# Point mutations in a nanobody modelled against a DUF6434 domain-containing protein

The starting design was a 123-residue nanobody (VHH) that sat against loops and adjoining helical surface of its target, a bacterial DUF6434 domain-containing protein. All structures and binding outcomes described here were computational predictions, and none was checked by experiment.

Target sequence: MEKFDWHKNPIDDYTIITDSYKTTQNVRRYFKSKFGESFKFDRTFMDWMKNATGLTMADAAQEWIRRQASK

Starting nanobody sequence: QVQLVETGGGLVQAGGSLRLSCVASGGISSIRSVGWFRQAPGKERDFVAGIRWSGGNAYYQDSVKGRFTISRDNAKNTVYLQMNSLKPEDTAVYYCKAAARGSGRKSDYGTVWGRGTLVTVSS

Modelled complex:
Amino acid sequence: MEKFDWHKNPIDDYTIITDSYKTTQNVRRYFKSKFGESFKFDRTFMDWMKNATGLTMADAAQEWIRRQASK
Amino acid sequence: QVQLVETGGGLVQAGGSLRLSCVASGGISSIRSVGWFRQAPGKERDFVAGIRWSGGNAYYQDSVKGRFTISRDNAKNTVYLQMNSLKPEDTAVYYCKAAARGSGRKSDYGTVWGRGTLVTVSS
Repeated sequence: MEKFDWHKNPIDDYTIITDSYKTTQNVRRYFKSKFGESFKFDRTFMDWMKNATGLTMADAAQEWIRRQASK
Repeated sequence: QVQLVETGGGLVQAGGSLRLSCVASGGISSIRSVGWFRQAPGKERDFVAGIRWSGGNAYYQDSVKGRFTISRDNAKNTVYLQMNSLKPEDTAVYYCKAAARGSGRKSDYGTVWGRGTLVTVSS
């Protein structure tokens, strides 16, 4: 019905990543709340997010952790 | 822990309808969102529709908007996917996925997938 507004709507662990997903400041605030103010997207994680439609933001946070552990 | 079982798949002619059910059991009070995904042979698994438990906000992939409806029945602990105006390209195994709040002293996030149910749409 209504599209999720990635700029304005509240983002929490259970927010579903939609096909209208954009890496906004609202999205960055979610990840900073999880991982601290030093959190930064890299290109590969940004690309992964664009292909993560249907997963939740907590799924994305876990994927980011997995990527950090593999470095 | 939460368990999910999909039912309602089958063979249907193009233009027809099916209703899929995702029946949840176990830690049902922890469920916060549910999504339907599908995987056609030789393709990656794609999002179909999702619903927030709180507020009931529903989201759809563009290709299914107006044809598919996601809903829930809390009394039966079931999430439905009503699929109308079915097309051969809707042929896939359909999976439900629940996102759940972690228990008690843990703040862990939980994800559960169902086993899938096959939908075949013939032309």

Residues were numbered sequentially along each chain, without an antibody numbering scheme. In CDR1, Arg32 rested on target Tyr14 and Ser33 on target Ile16. In CDR2, Arg52 paired with target Asp12 and lay against Tyr14, while binder Tyr59 covered target Phe4, Ile16 and Thr18. Lys97, Tyr109 and Thr111 of CDR3 converged on target Asp59. The framework also took part: Phe37 met target Gly54 and Leu55, Phe47 met target Ile16, Thr53 and Gly54, and binder Asp62 lay near the similarly charged target Asp19. Each round applied one mutation to the parent sequence, meaning the best design up to that point.

Round 1. S33V replaced the CDR1 serine that rested on target Ile16. The mutation left the nanobody a stronger predicted binder, and the variant became the parent sequence. Val33 touched target Tyr14 as well as Ile16. Elsewhere, binder Arg52 gained a hydrogen bond to the target Tyr14 backbone, and binder Thr111 lost its hydrogen bond to target Asp59. A small, branched hydrocarbon probably suited this aromatic and aliphatic patch better than a hydroxyl group, which is costly to remove from water.

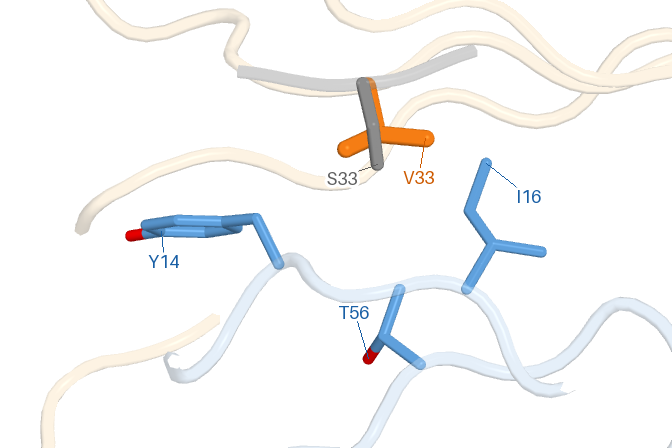
S33V beside target Tyr14, Ile16 and Thr56, with the old side chain in gray, the new one in orange and target residues in blue. The close-ups each come from a single predicted structure, whose polar contacts are dashed; the text goes by what most predictions agree on, which may be fewer bonds.

Round 2. Y109P altered the CDR3 tyrosine that lay against target Tyr14, Ala58, Asp59 and Gln62 and hydrogen-bonded to Thr56 and Asp59. Its predicted effect was to weaken binding, and the parent sequence was kept. Pro109 contacted only target Gln62. Proline has neither an aromatic ring nor a hydroxyl, and the loss of the packing and hydrogen bonds these groups can supply was the likely cause.

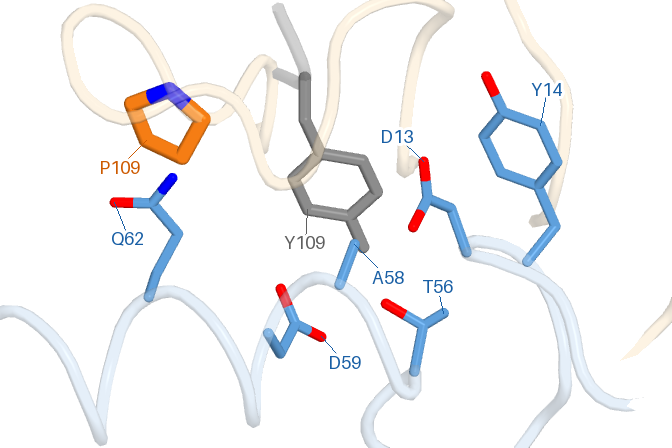
Y109P with target Asp13, Tyr14, Thr56, Ala58, Asp59 and Gln62.

Round 3. V33F put an aromatic ring in place of the valine that touched target Tyr14 and Ile16. The computed verdict was far worse, so Val33 stayed. The variant could not be placed on the target with confidence, and no new contacts could be assigned. Taken with the serine and valine results, this suggested a site that welcomed a small nonpolar group but lacked room for phenylalanine.

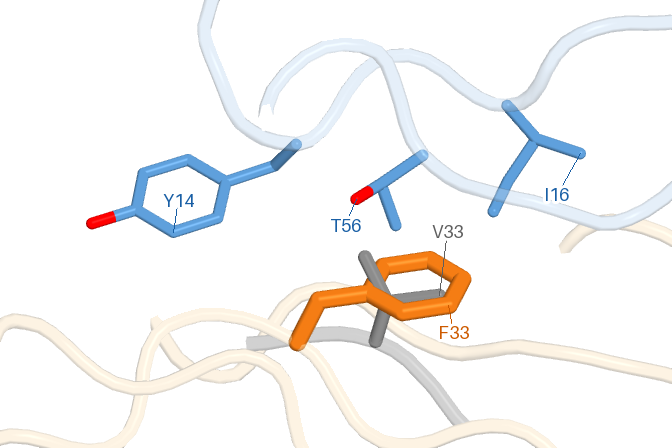
V33F with target Tyr14, Ile16 and Thr56.

Round 4. R52Q changed the CDR2 arginine that formed a salt bridge with target Asp12, leaned on Tyr14 and hydrogen-bonded to that residue's backbone. The variant's engagement with the target was predicted to fade, and it was not carried forward. Gln52 preserved the backbone hydrogen bond and touched target Ile16, but the salt bridge and the packing against Tyr14 were gone. A neutral amide apparently could not stand in for the charge and length of arginine beside an acidic loop.

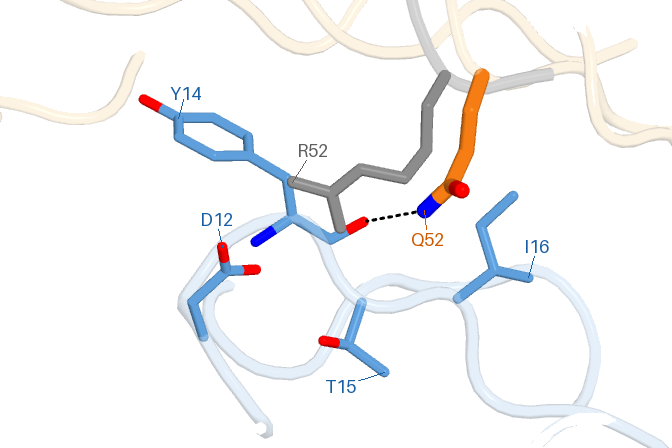
R52Q with target Asp12, Tyr14, Thr15 and Ile16.

Round 5. The next mutation, S107W, concerned a CDR3 serine that had no persistent contact with the target. It was predicted to hurt binding severely, and the parent sequence was retained. No reliable arrangement of the complex emerged, so contacts could not explain the result. The bulky indole may have crowded the interface or disturbed the shape of CDR3.

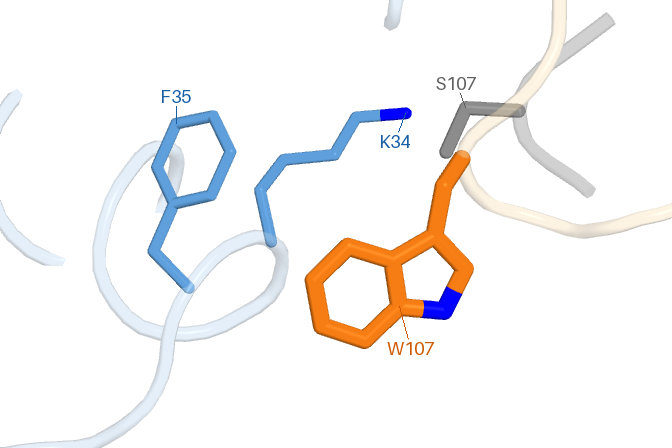
S107W with target Lys34 and Phe35.

Round 6. Y109I exchanged the binder tyrosine spanning target Tyr14, Thr56, Ala58, Asp59 and Gln62 for a branched aliphatic residue. This left the nanobody a much weaker predicted binder, and Tyr109 was kept. The modelling did not settle on a trustworthy binding position. Hydrophobicity alone seemed insufficient here, since isoleucine lacks the flat face, reach and hydrogen-bonding tip of tyrosine.

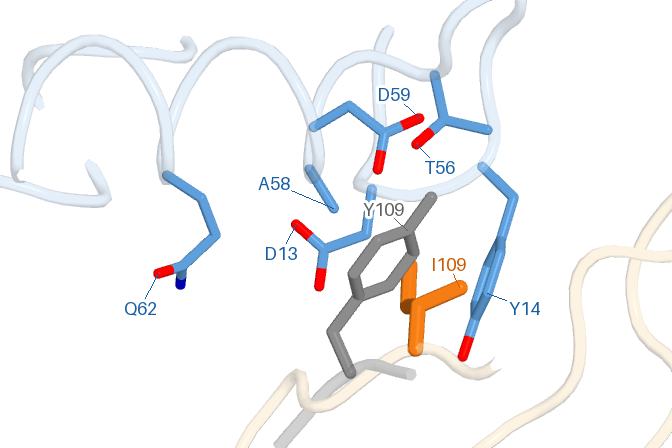
Y109I with target Asp13, Tyr14, Thr56, Ala58, Asp59 and Gln62.

Round 7. I51M replaced a CDR2 isoleucine that only grazed target Ile16. Its computed effect was to leave binding about as it was, and the parent sequence did not change. Met51 likewise only brushed Ile16. Binder Val33 gained contact with target Thr56 and binder Thr111 recovered its hydrogen bond to target Asp59, while binder Arg52 lost its bond to the target Tyr14 backbone. These small shifts may have offset one another.

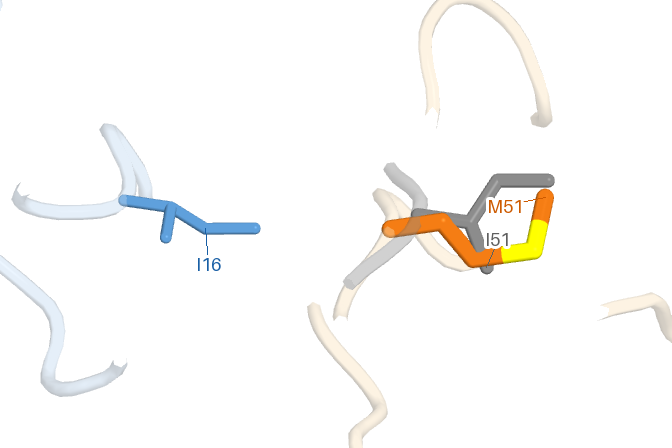
I51M with target Ile16.

Round 8. I51A cut the same isoleucine, with its marginal contact to target Ile16, back to a methyl group. The prediction was of no appreciable difference, and Ile51 remained. Ala51 still lay at the fringe of Ile16, and the neighbouring gains and losses matched those seen with methionine. Because a long side chain and a short one behaved alike, position 51 probably contributed little directly to the interface.

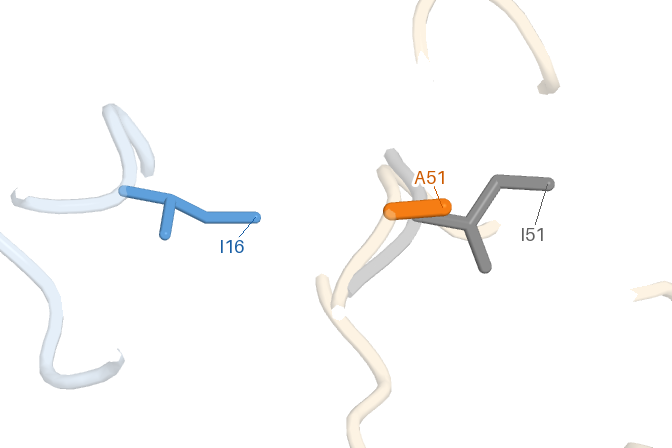
I51A with target Ile16.

Round 9. Y109S substituted a small hydroxyl-bearing residue for the tyrosine that hydrogen-bonded to target Thr56 and Asp59 and packed between Tyr14 and the helical surface. The variant's modelled engagement fell sharply, and it was set aside. Its placement on the target was too uncertain for contacts to be read. A hydroxyl seemed to be of little use without the ring that held it out toward its partners and supplied the packing.

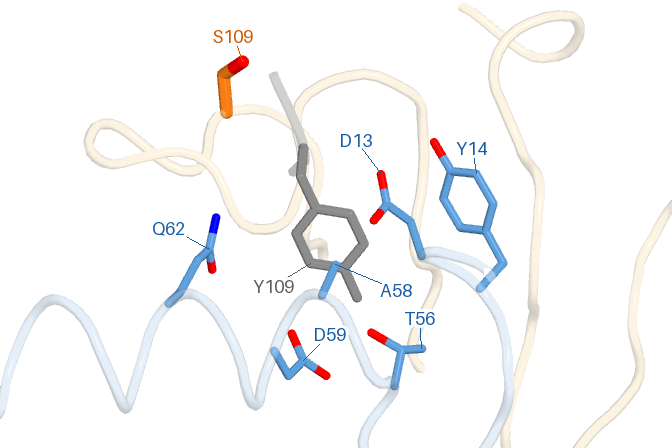
Y109S, laid onto the earlier design's pose, with target Asp13, Tyr14, Thr56, Ala58, Asp59 and Gln62.

Round 10. K97R involved the CDR3 lysine that formed a salt bridge with target Asp59. It was predicted to help binding greatly, and S33V+K97R became the parent sequence. Arg97 made the same salt bridge, so the list of partners did not account for the size of the gain. Arginine reaches slightly farther than lysine, and its planar guanidinium group can engage both oxygens of a carboxylate, which may have improved the geometry of the pair.

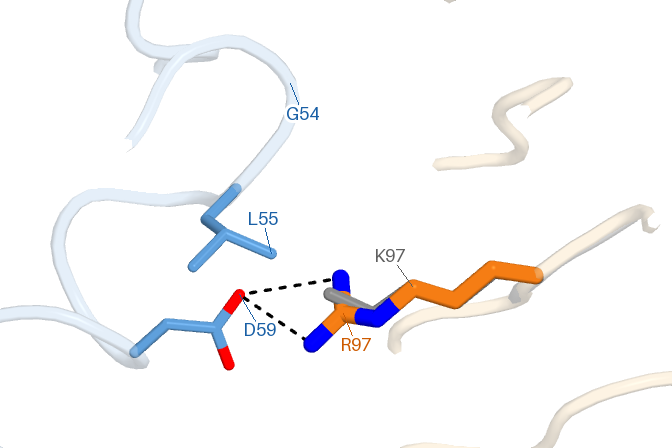
K97R with target Gly54, Leu55 and Asp59.

Round 11. A99Y enlarged a CDR3 alanine that made only glancing contact with target Thr56. The mutation left the nanobody a far weaker binder in the prediction and was not kept. Tyr99 packed against target Tyr14, Thr56, Ala58 and Asp59, binder Arg97 reached target Leu55, and binder Arg101 paired with target Asp13. However, binder Tyr109 lost its contact with target Tyr14 and its hydrogen bonds to Thr56 and Asp59. The new ring appeared to compete for the site occupied by Tyr109, and the added contacts did not seem to compensate.

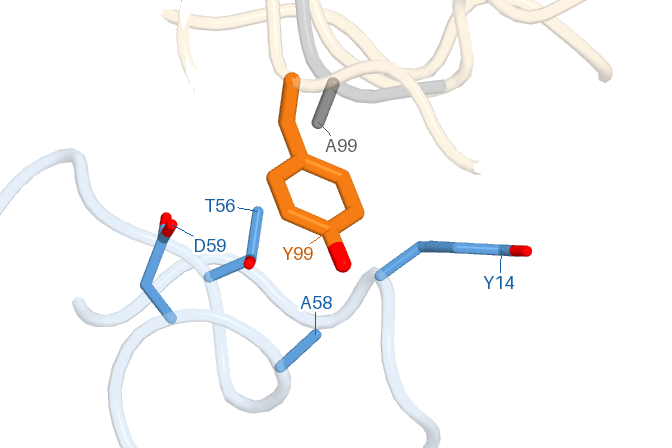
A99Y with target Tyr14, Thr56, Ala58 and Asp59.

Round 12. Y109G removed the entire side chain that linked target Tyr14 with Thr56, Ala58, Asp59 and Gln62. Its predicted effect was to weaken binding markedly, and the parent sequence stood. Gly109 retained only a faint contact with target Gln62. The loss of packing and hydrogen bonds was the simplest explanation, possibly compounded by greater loop flexibility.

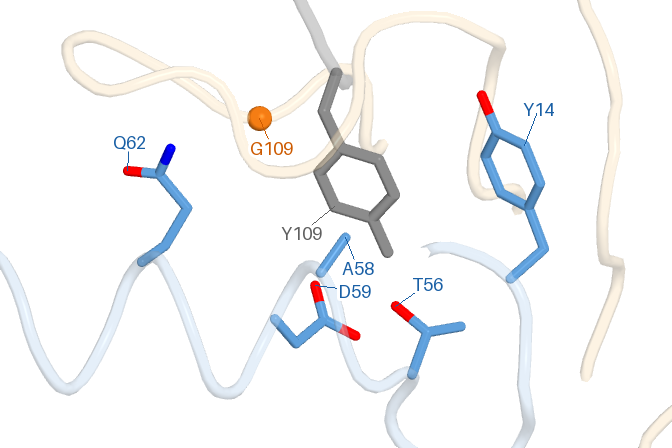
Y109G with target Tyr14, Thr56, Ala58, Asp59 and Gln62.

Round 13. R97H placed histidine where the binder's arginine had been salt-bridged to target Asp59. The computed result was much worse, and Arg97 was retained. His97 made a hydrogen bond to Asp59 in place of the salt bridge, and binder Ala99 settled against target Thr56. Binder Tyr109 picked up target Lys34 and Ala61 while losing its packing on Tyr14 and its hydrogen bonds to Thr56 and Asp59. The shorter, largely uncharged histidine probably anchored CDR3 less well, allowing the tyrosine to slip.

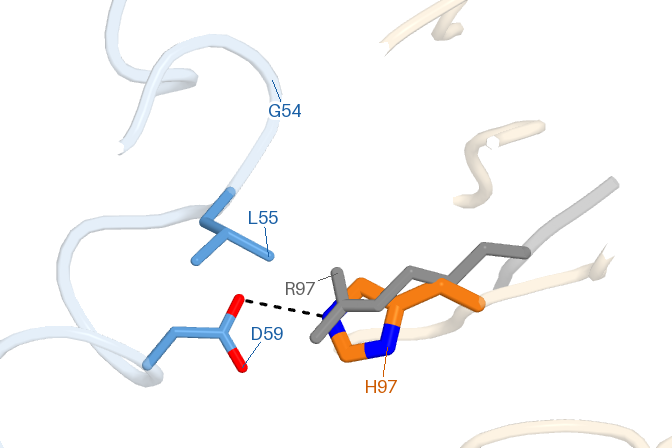
R97H with target Gly54, Leu55 and Asp59.

Round 14. R32I replaced the CDR1 arginine that lay against target Tyr14. The variant's engagement was predicted to decline steeply, so Arg32 stayed. No dependable model of the complex was obtained, leaving the cause uncertain. Arginine can lay its long chain and positive charge over an aromatic ring, an arrangement that the short, branched isoleucine could not have reproduced.

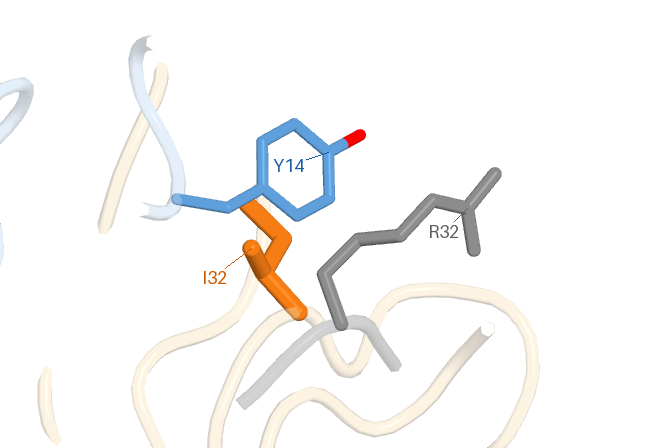
R32I with target Tyr14.

Round 15. G110Y concerned a CDR3 glycine that made no lasting contact with the target. It was predicted to help binding and was carried into the parent sequence. Tyr110 had no stable target contact either. Instead, binder Arg101 gained a salt bridge with target Asp13 and a hydrogen bond to Tyr14, while also coming near the positive charge of target Lys34. The benefit was therefore probably indirect, perhaps because replacing a flexible glycine favored a loop shape that presented Arg101 to the target.

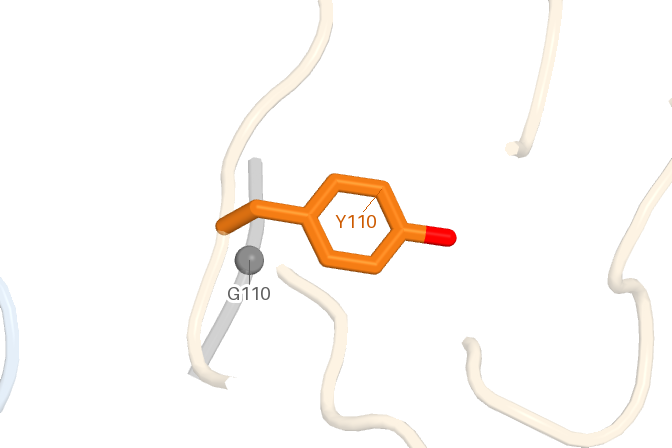
G110Y, with no target residue close enough to be drawn.

Round 16. R105L exchanged a CDR3 arginine that had no consistent target contact for a nonpolar residue. The mutation left the nanobody about an equally good predicted binder, and the parent sequence was unchanged. Leu105 also made no steady contact, which suggested that the charge at this position mattered little to the interface.

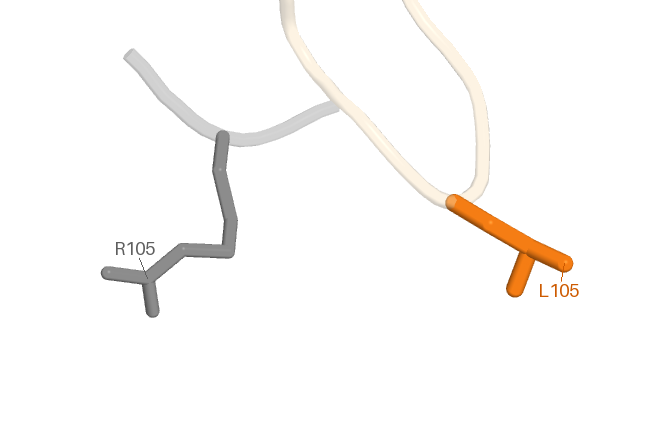
R105L, with the old binder laid onto the new pose and no target residue close enough to be drawn.

The best design overall was S33V+K97R+G110Y. It was predicted to bind far better than the starting design, and its interface was modelled with confidence.

Final nanobody sequence: QVQLVETGGGLVQAGGSLRLSCVASGGISSIRVVGWFRQAPGKERDFVAGIRWSGGNAYYQDSVKGRFTISRDNAKNTVYLQMNSLKPEDTAVYYCRAAARGSGRKSDYYTVWGRGTLVTVSS

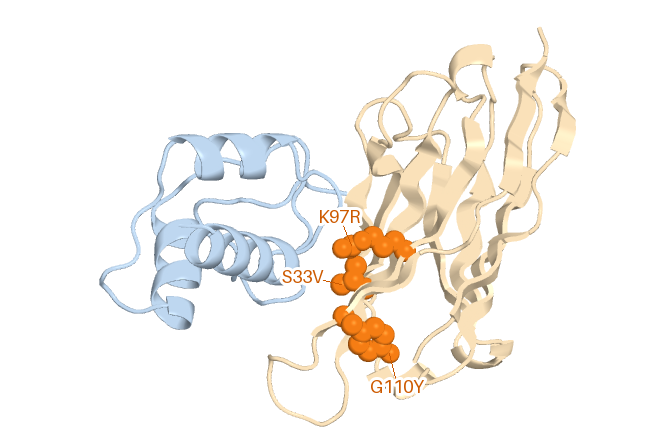
The whole final complex, with the target in pale blue, the binder in pale orange and the side chains of S33V+K97R+G110Y as orange spheres.

The predictions favored a binder that surrounded target Tyr14 and met the nearby acidic residues with arginines. Binder Arg52 paired with target Asp12, Arg101 with target Asp13 and Arg97 with target Asp59, where arginine was preferred to both lysine and histidine. Around target Tyr14, the models favored arginine at binder position 32, a small hydrophobic residue such as valine at 33, and tyrosine at 109, whose ring and hydroxyl also reached target Thr56 and the helical surface. Tyrosine was preferred to glycine at binder position 110, probably through loop shape, whereas positions 51 and 105 tolerated the substitutions tried. Binder Phe37, Phe47, Tyr59 and Tyr60 supplied further packing but were never varied. The predictions argued against neutralizing binder position 52 or 97, replacing Arg32 with isoleucine, removing the ring at 109, or introducing large aromatic side chains at 33, 99 or 107, even where, as at 99, the added bulk made new contacts.